# Nanobody variants against an NlpE N-terminal domain

The target is a protein from Alistipes putredinis that contains the N-terminal domain of the copper resistance protein NlpE. The sequence used may cover only one domain.

Target sequence: MDPEGLGGRQVLVYEGTLPAASGDGITCVKLTIESREHSGDGTFTLERFYSEPDARRREVSVRRGRRYTLRGIPENADATVWQLVTEEGDETINLLKGGGDTLTLLDAKQRILPSVSGFELILKRKND

The binder is a 125-residue nanobody (VHH).

Starting sequence: QVQLVESGGGSVQAGGSLRLSCAASGTTGSIIMAGWFRQAPGKEREGVAALDAVSGKTYYADSVKGRFTVSLDNAKNTVYLQMNSLKPEDTALYYCAAIFSPSSGSSLRDFQIYWGQGTQVTVSA

Computed backbone of the complex, before any changes:
Amino acid sequence: MDPEGLGGRQVLVYEGTLPAASGDGITCVKLTIESREHSGDGTFTLERFYSEPDARRREVSVRRGRRYTLRGIPENADATVWQLVTEEGDETINLLKGGGDTLTLLDAKQRILPSVSGFELILKRKND
Amino acid sequence: QVQLVESGGGSVQAGGSLRLSCAASGTTGSIIMAGWFRQAPGKEREGVAALDAVSGKTYYADSVKGRFTVSLDNAKNTVYLQMNSLKPEDTALYYCAAIFSPSSGSSLRDFQIYWGQGTQVTVSA
């Protein structure tokens, strides 16, 4: 029996695009979330890569930290927001959790961004 | 304060053309990314076209590929959408959105996305 009642770890992977951490452009990203069944939060790893037509994916940066769960945005009090806070505490990313296993980037005023096919500030869950 | 103002909307017959403009003012930054979005009555808002100003790469919804062209005039801080071969299905309220470079040395948390108020495009049969 599990003495702490914490259960197994859950690993979720999302891919898509986000602005570069430097603020210089848009990069492809892979976001990995780890949490335990009975924990209200978890950890994240965010990998950013170049987005070039013929180039193999090349890592630009890796950021790690804590994922928290918040409730509510101005447009929807029932919304679920995943807040990523880097270990350094110098970067915070807010992602709106949507249906169909999506995470949508929220701006500084917590407004939703629509997407264009092939170019989204949206992350989608990967099944692997 | 940063403002995005769309213009160029209006009514046109099917097969016609329109050019939308989205002029940015009140910013110290350059456009990093810009896009055009539309919403017709009773339908979900959809992305139409986007431009990555850093790489120059453009993106289009399948429904508009080959007919619409997005472009950027850096000197005027203005994004355009050239719409050719318009169809009644293109009738919608069109919005622009843009992301500006932050101040030098700023992190991702300083990003803001700005939206215009929209311009109506109506295409009659």
């Amino acid at each position: 029996m599990d003495p702490e009642g914490l259960g197994g770890r859950q690993v979720l992977v999302y891919e898509g695009t986000l602005p570069a951490a430097s603020g210089d452009g848009i990069t492809c990203v892979k976001l990995t979330i780890e949490s335990r069944e009975h924990s209200g939060d978890g950890t994240f790893t965010l990998e950013r890569f170049y987005s070039e037509p013929d180039a193999r994916r090349r890592e630009v940066s890796v950021r790690r930290g804590r994922r928290y769960t918040l409730r509510g945005i101005p447009e929807n009090a029932d919304a679920t927001v995943w807040q990523l806070v880097t270990e350094e505490g110098d970067e915070t990313i807010n992602l709106l959790k949507g249906g169909g296993d999506t995470l949508t980037l929220l701006d500084a005023k917590q407004r939703i961004l629509p997407s264009v096919s092939g170019f989204e500030l949206i992350l989608k869950r990967k099944n692997d | 304060q940063v403002q995005l103002v769309e213009s160029g909307g209006g009514s046109v017959q099917a097969g016609g053309s329109l050019r939308l403009s989205c002029a940015a003012s009140g910013t110290t930054g350059s456009i990093i990314m810009a896009g055009w979005f539309r919403q017709a009555p009773g339908k979900e808002r959809e992305g139409v076209a986007a431009l990555d100003a850093v790489s120059g790469k453009t993106y289009y919804a399948d429904s508009v590929k080959g007919r619409f062209t997005v472009s950027l005039d850096n000197a005027k801080n203005t994004v355009y959408l050239q719409m050719n071969s318009l169809k009644p299905e293109d009738t919608a309220l069109y919005y622009c959105a843009a992301i500006f470079s932050p101040s030098s040395g700023s992190s991702l948390r300083d990003f803001q996305i700005y939206w215009g108020q929209g311009t109506q495009v109506t295409v009659s049969a």

The site combines strands and loops, mainly in the target stretches P19–I26, G89–N94 and L105–L121, with R48, Y50, E52 and R58 alongside. Numbering is sequential along each chain and follows no antibody scheme.

Structures and binding effects here may be plausible, but all are computed and none is measured. Each variant is compared with the baseline, the best design up to that point. The first baseline is the starting nanobody, which the prediction cannot place reliably on the target.

## CDR3 and the target around L105 and P19

The first variant carries L108I and I113F in CDR3, and predicted binding is greatly improved. A well-defined complex appears. Binder F113 lies against target L105, D107, I112, L113 and L121, and its backbone hydrogen-bonds to target D107 and R111. Binder I108 meets target A21. A broad aromatic ring plausibly suits this leucine-rich patch, though the two mutations share the credit. Both enter the baseline.

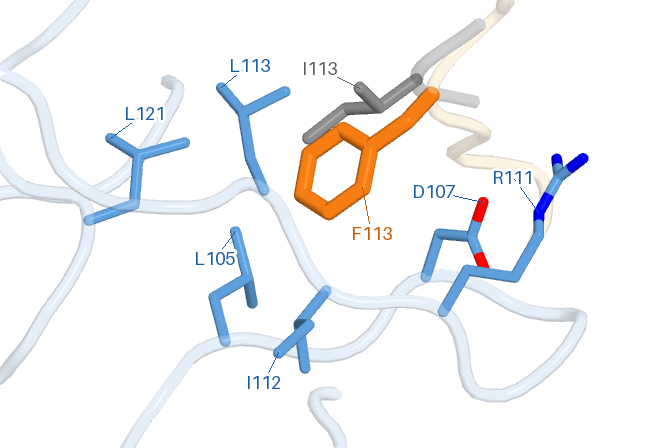
Binder I113F among target L105, I112, L113 and L121, with the old side chain gray, the new one orange and the target blue. The close-ups each come from a single predicted structure, whose polar contacts are dashed; the description keeps to bonds found in a majority of the models.

R109S with F113I scores far below the baseline. The arginine had rested on target D90 and hydrogen-bonded to the backbone of target G89, an acidic loop that short, neutral serine probably serves less well. The ring at binder position 113 goes too, and the complex is no longer reliably modelled.

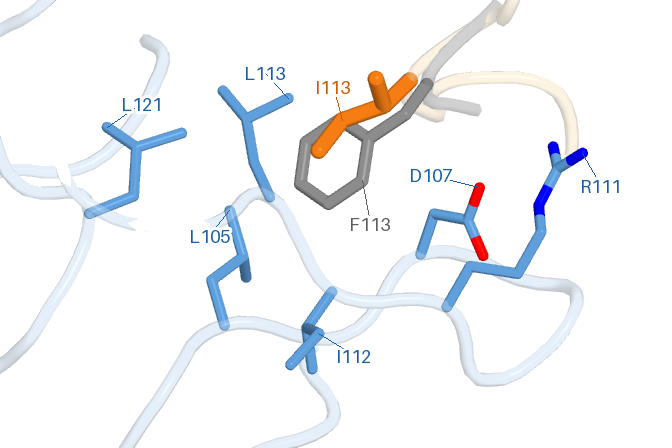
Binder F113I overlaid on the baseline pose, near target L105, D107 and L113.

I99M with F111V is inferior by the score. Methionine keeps the contact that binder I99 makes with target P19. Binder V111 retains P19 and a backbone hydrogen bond with target A108, but loses the ring's contacts with target L105 and D107, presumably for lack of reach. Binder F113 also loses target I112 and its bond to D107, suggesting that the two phenylalanines support each other.

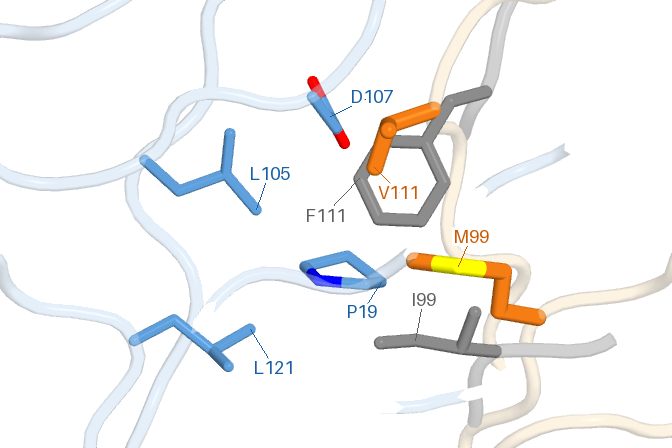
Binder F111V and I99M beside target P19, L105, D107 and L121.

The pair Q112Y and F113I comes out behind in the prediction. Tyrosine adds target A108 to the glutamine's contact with target K109, and binder P102 reaches target A21. Binder I113, however, keeps only target L113 and the backbone bond to target R111. The loss of nonpolar coverage likely outweighs the gains. A pose survives here, so F113I does not always abolish it.

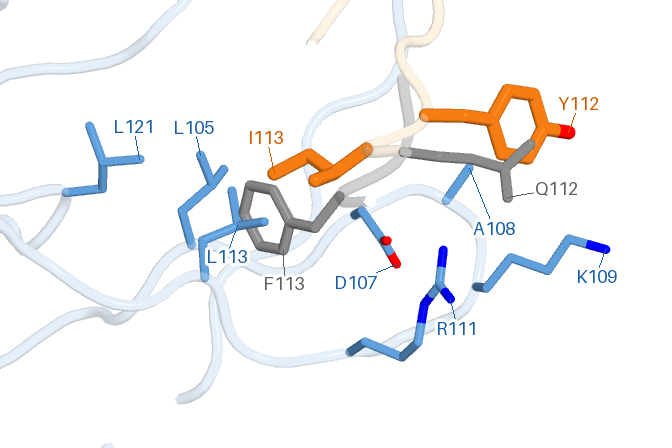
Binder F113I and Q112Y with target L105, A108, K109 and L113.

## CDR2, CDR3 and the target loops near G25 and F119

With Y59H and I99V, predicted binding is reduced. Histidine preserves the CDR2 tyrosine's contacts with target G118 and F119 and adds a hydrogen bond to the G118 backbone. The shorter valine no longer holds target P19. Despite small gains elsewhere, binder F37 loses target L113, and binder F113 loses target I112 and its bond to D107. The new polar contact apparently cannot offset this looser packing.

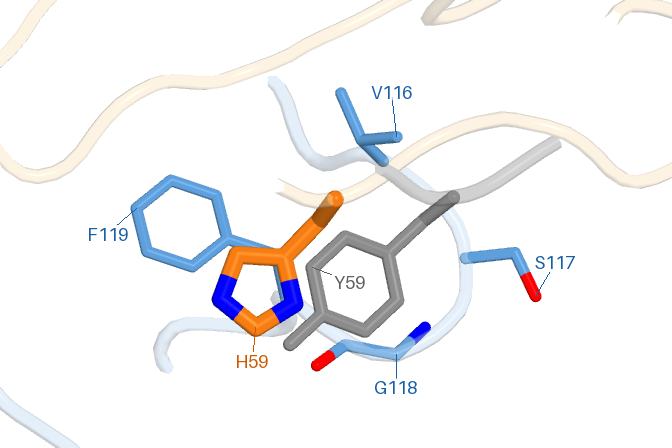
Binder Y59H beside target V116, S117, G118 and F119.

Y59L plus S106A is predicted to be severely damaging. No dependable pose remains. Binder S106 had no consistent target contact, so suspicion falls on the tyrosine, whose flat ring may fit against target G118 and F119 better than a branched leucine. An effect of alanine on the shape of CDR3 remains possible.

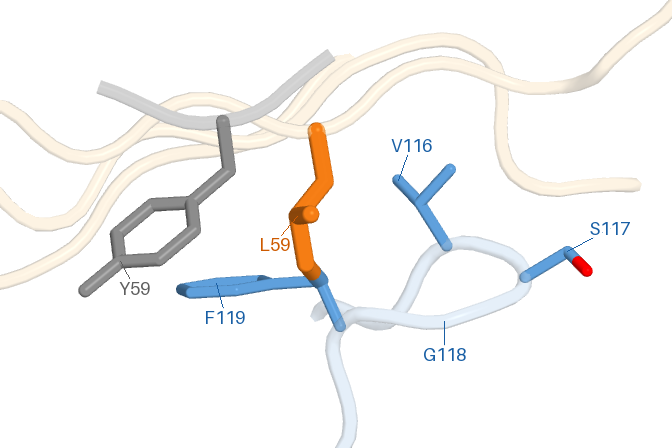
Binder Y59L at the target loop spanning V116 to F119.

A variant with D52F and V54G, both in CDR2, falls far behind in the prediction. Binder D52 had only grazed target I26, while binder V54 lay against target D24 and G25. Phenylalanine may crowd this spot, and glycine removes a side chain and adds flexibility. The resulting placement is too uncertain to separate these explanations.

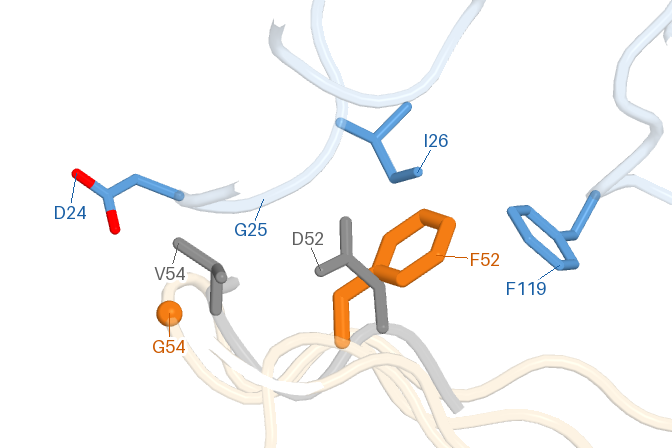
Binder D52F and V54G near target D24, G25, I26 and F119.

I99Y with S101A scores below the baseline. Tyrosine still meets target P19, and alanine brushes target A21 and G23, where serine had no lasting contact. Binder I32 and P102 also gain contacts on that loop. Binder F113, though, loses both backbone hydrogen bonds and target I112. The bulkier residue at position 99 may shift CDR3 at the expense of this region.

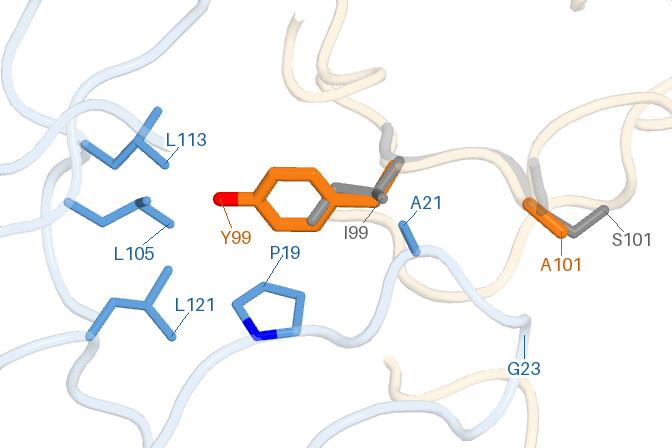
Binder I99Y and S101A near target P19, A21 and G23, with the baseline binder overlaid on the new pose.

I32A and A50V together leave predicted binding essentially unchanged. Binder position 32, in CDR1, goes from skimming target G23 and G25 to skimming G25 alone. Valine at binder position 50 meets target V116 and F119 just as alanine does, so either small nonpolar residue seems to fit. Neither mutation is carried forward.

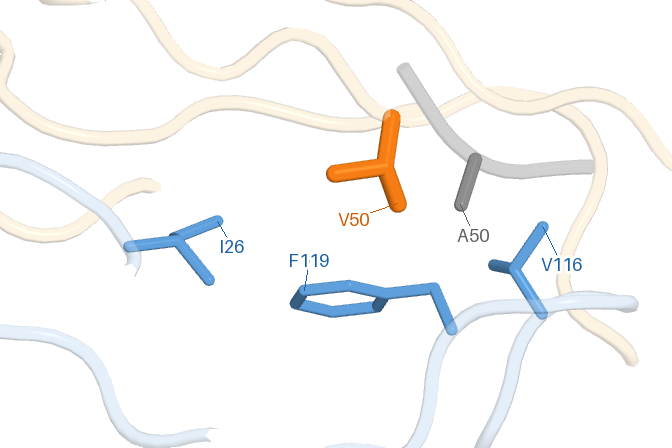
Binder A50V facing target I26, V116 and F119.

Paired with S107L, I99Y is inferior by the score. This time the tyrosine leaves target P19 to contact target A20 and A21 and hydrogen-bond to their backbone. Binder L107, like the serine, only grazes target D90. Binder F113 loses target L105, I112 and the bond to D107. Both I99Y variants thus erode the F113 contacts, which points to the tyrosine without isolating it.

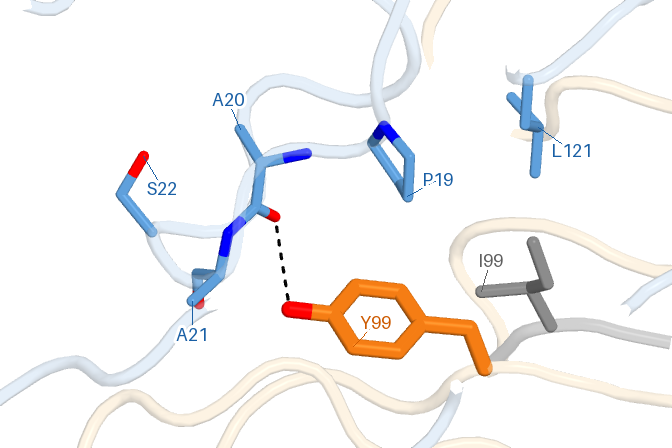
Binder I99Y beside target P19, A20, A21 and S22.

## Charged and nonpolar contacts across the three CDRs

For R109L with F113D, predicted binding is sharply reduced. The model finds no convincing placement. Leucine cannot form a side-chain hydrogen bond to target G89 or complement the charge of target D90. Aspartate would bring a negative charge to the target's leucines and close to its D107, probably a poor substitute for the phenyl ring.

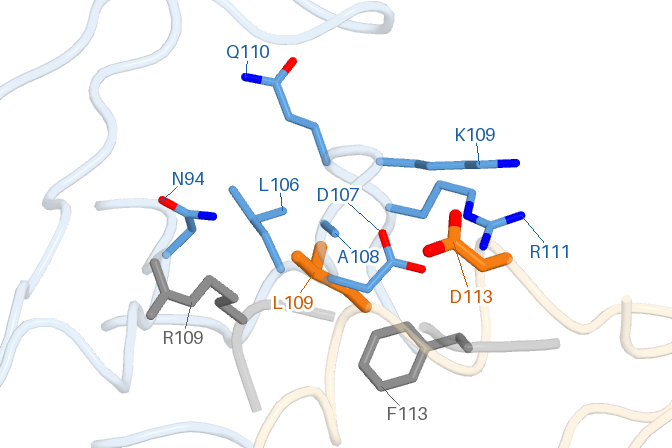
Binder F113D and R109L overlaid on the baseline pose, with target N94, D107, A108 and R111.

M33N plus V54I scores far below the baseline. Binder M33, in CDR1, had spanned target I26, L113 and F119, a nonpolar cluster that a short, polar asparagine is unlikely to suit. Isoleucine adds just one carbon to the valine beside target D24 and G25. M33N therefore seems the likelier reason that the pose becomes unreliable.

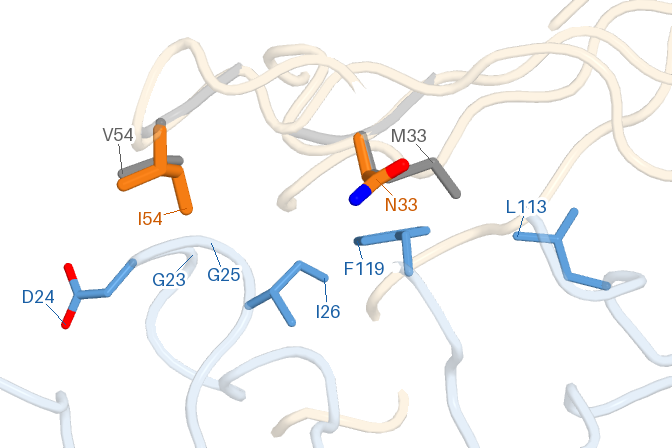
Binder M33N and V54I overlaid on the baseline pose, near target D24, I26, L113 and F119.

V54R with D110Q comes out far ahead in the prediction. Binder R54 keeps target D24, gives up G25 and reaches target Y50. Its positive charge may complement D24, although it also sits near the like charge of target R58. Binder D110 had no stable contact, whereas glutamine rests against target T92 and A108. Removing a negative charge near the target's acidic D90, E91 and D107 may help as well. The contributions cannot be separated, and both mutations join the baseline.

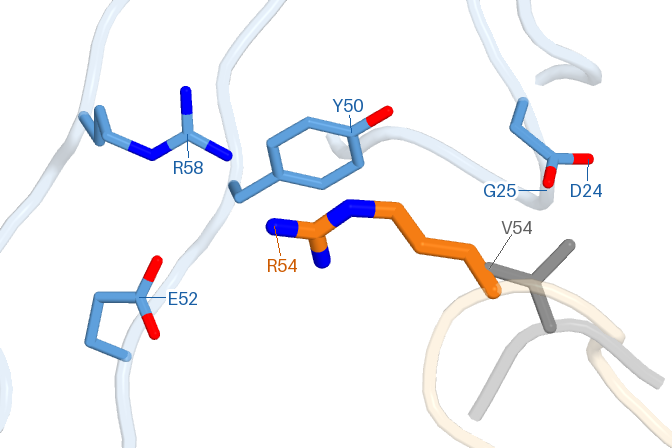
Binder V54R among target D24, Y50, E52 and R58.

Against this updated baseline, M33I with R54N is predicted to be damaging. Asparagine hydrogen-bonds to target Y50 and the D24 backbone, and avoids the like charge of R58. Binder I33 keeps target I26 and F119 but trades L113 for P19. Binder F113 loses target L121, while binder R109 gains a salt bridge with target E91 but approaches target R63. The added polar bonds seem not to compensate for the altered nonpolar packing and the lost arginine.

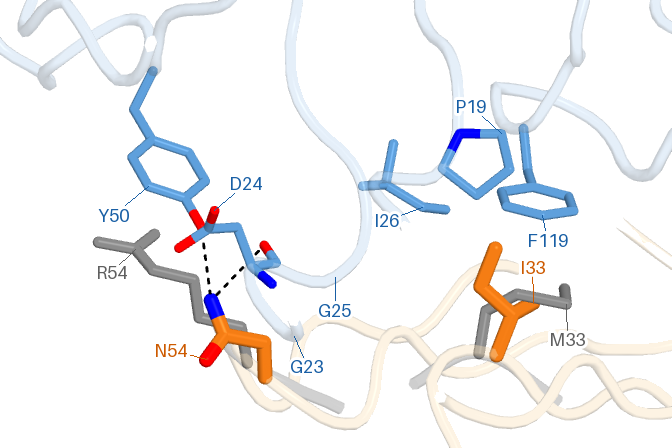
Binder R54N and M33I with target P19, D24, I26, Y50 and F119.

Combining I99L and F111G gives a design that is far inferior by the score. Both original residues contact target P19, and binder F111 also covers target L105 and forms a backbone hydrogen bond with target A108. Glycine removes the whole ring and may loosen that backbone, a more drastic change than swapping isoleucine for leucine. The complex cannot be placed with confidence.

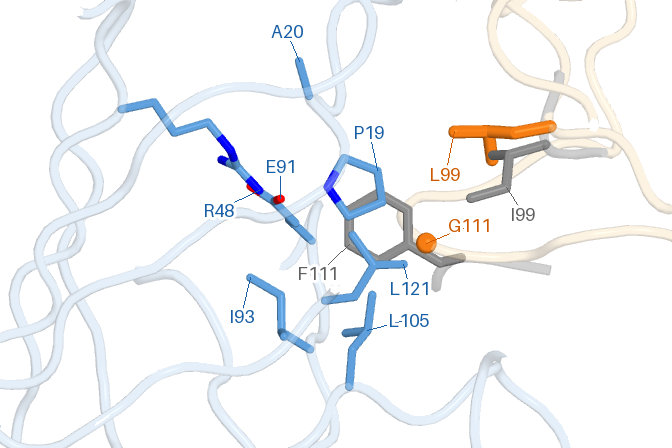
Binder F111G and I99L near target P19, I93, L105 and L121.

R54F with F113Y scores below the baseline. Binder F54 contacts target D24, G25 and Y50, and binder Y113 keeps every contact of the phenylalanine. The contacts alone do not explain the drop. Losing the positive charge beside target D24, or adding a hydroxyl to a nonpolar patch, could be responsible.

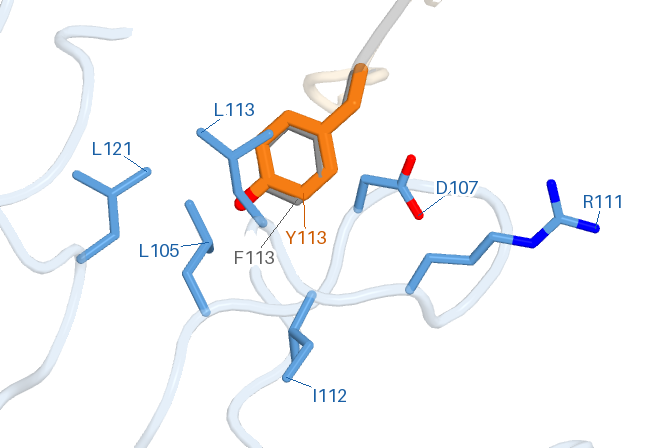
Binder F113Y among target L105, D107, R111, I112, L113 and L121.

I108V together with F111G is predicted to be strongly damaging. In this baseline binder I108 rests against target E91, and valine shortens it by one carbon. Glycine again strips the ring from target P19 and L105, and again the pose is unresolved. Two such results with different conservative partners implicate F111G.

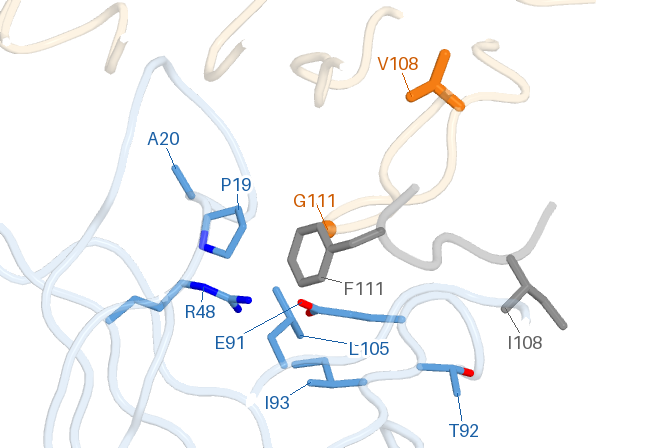
Binder F111G and I108V near target P19, E91, T92 and L105.

## The complex and the target's preferences

The best design overall carries V54R, L108I, D110Q and I113F. It scores far above the starting nanobody and has a confidently predicted interface.

Final sequence: QVQLVESGGGSVQAGGSLRLSCAASGTTGSIIMAGWFRQAPGKEREGVAALDARSGKTYYADSVKGRFTVSLDNAKNTVYLQMNSLKPEDTALYYCAAIFSPSSGSSIRQFQFYWGQGTQVTVSA

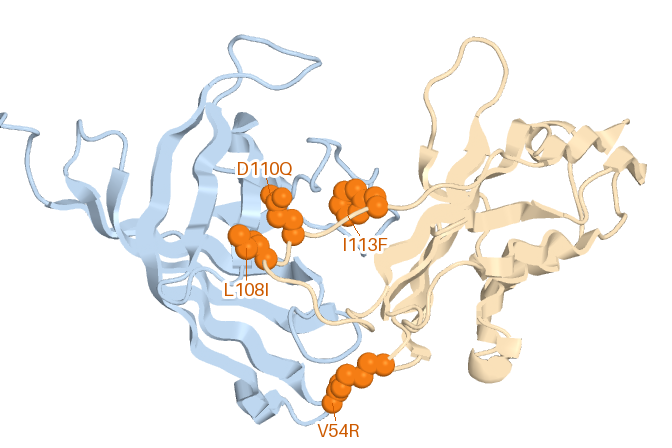
The whole final complex, with the target pale blue, the binder pale orange and the side chains that differ from the start as orange spheres.

The predictions favor a nonpolar center built on two CDR3 phenylalanines. Binder F111 covers target P19 and L105, and binder F113 covers target L105, I112, L113 and L121. Binder I99 supports them at target P19, and no variant replacing it matches its baseline. Backbone hydrogen bonds tie binder R109, F111 and F113 to target D90 and T92, A108, and D107, respectively.

Next to this center, the predictions favor a long nonpolar M33 against target I26, L113 and F119, a small residue at binder position 50, and aromatic Y59 against target G118 and F119. The binder's framework residues F37 and W115, never varied, cover target L113 and P114. At the edges, the preferred binder combination is D52 by the target I26 backbone, R54 by target D24 and Y50, I108 and R109 along target D90–T92, and neutral Q110 by target T92 and A108.

Because every mutation comes paired with another, these preferences are inferences. The predictions argue against shrinking either phenylalanine, placing polar or charged groups at binder positions 33 and 113, adding bulk at 52 or 99, and gaining peripheral hydrogen bonds at the cost of central packing.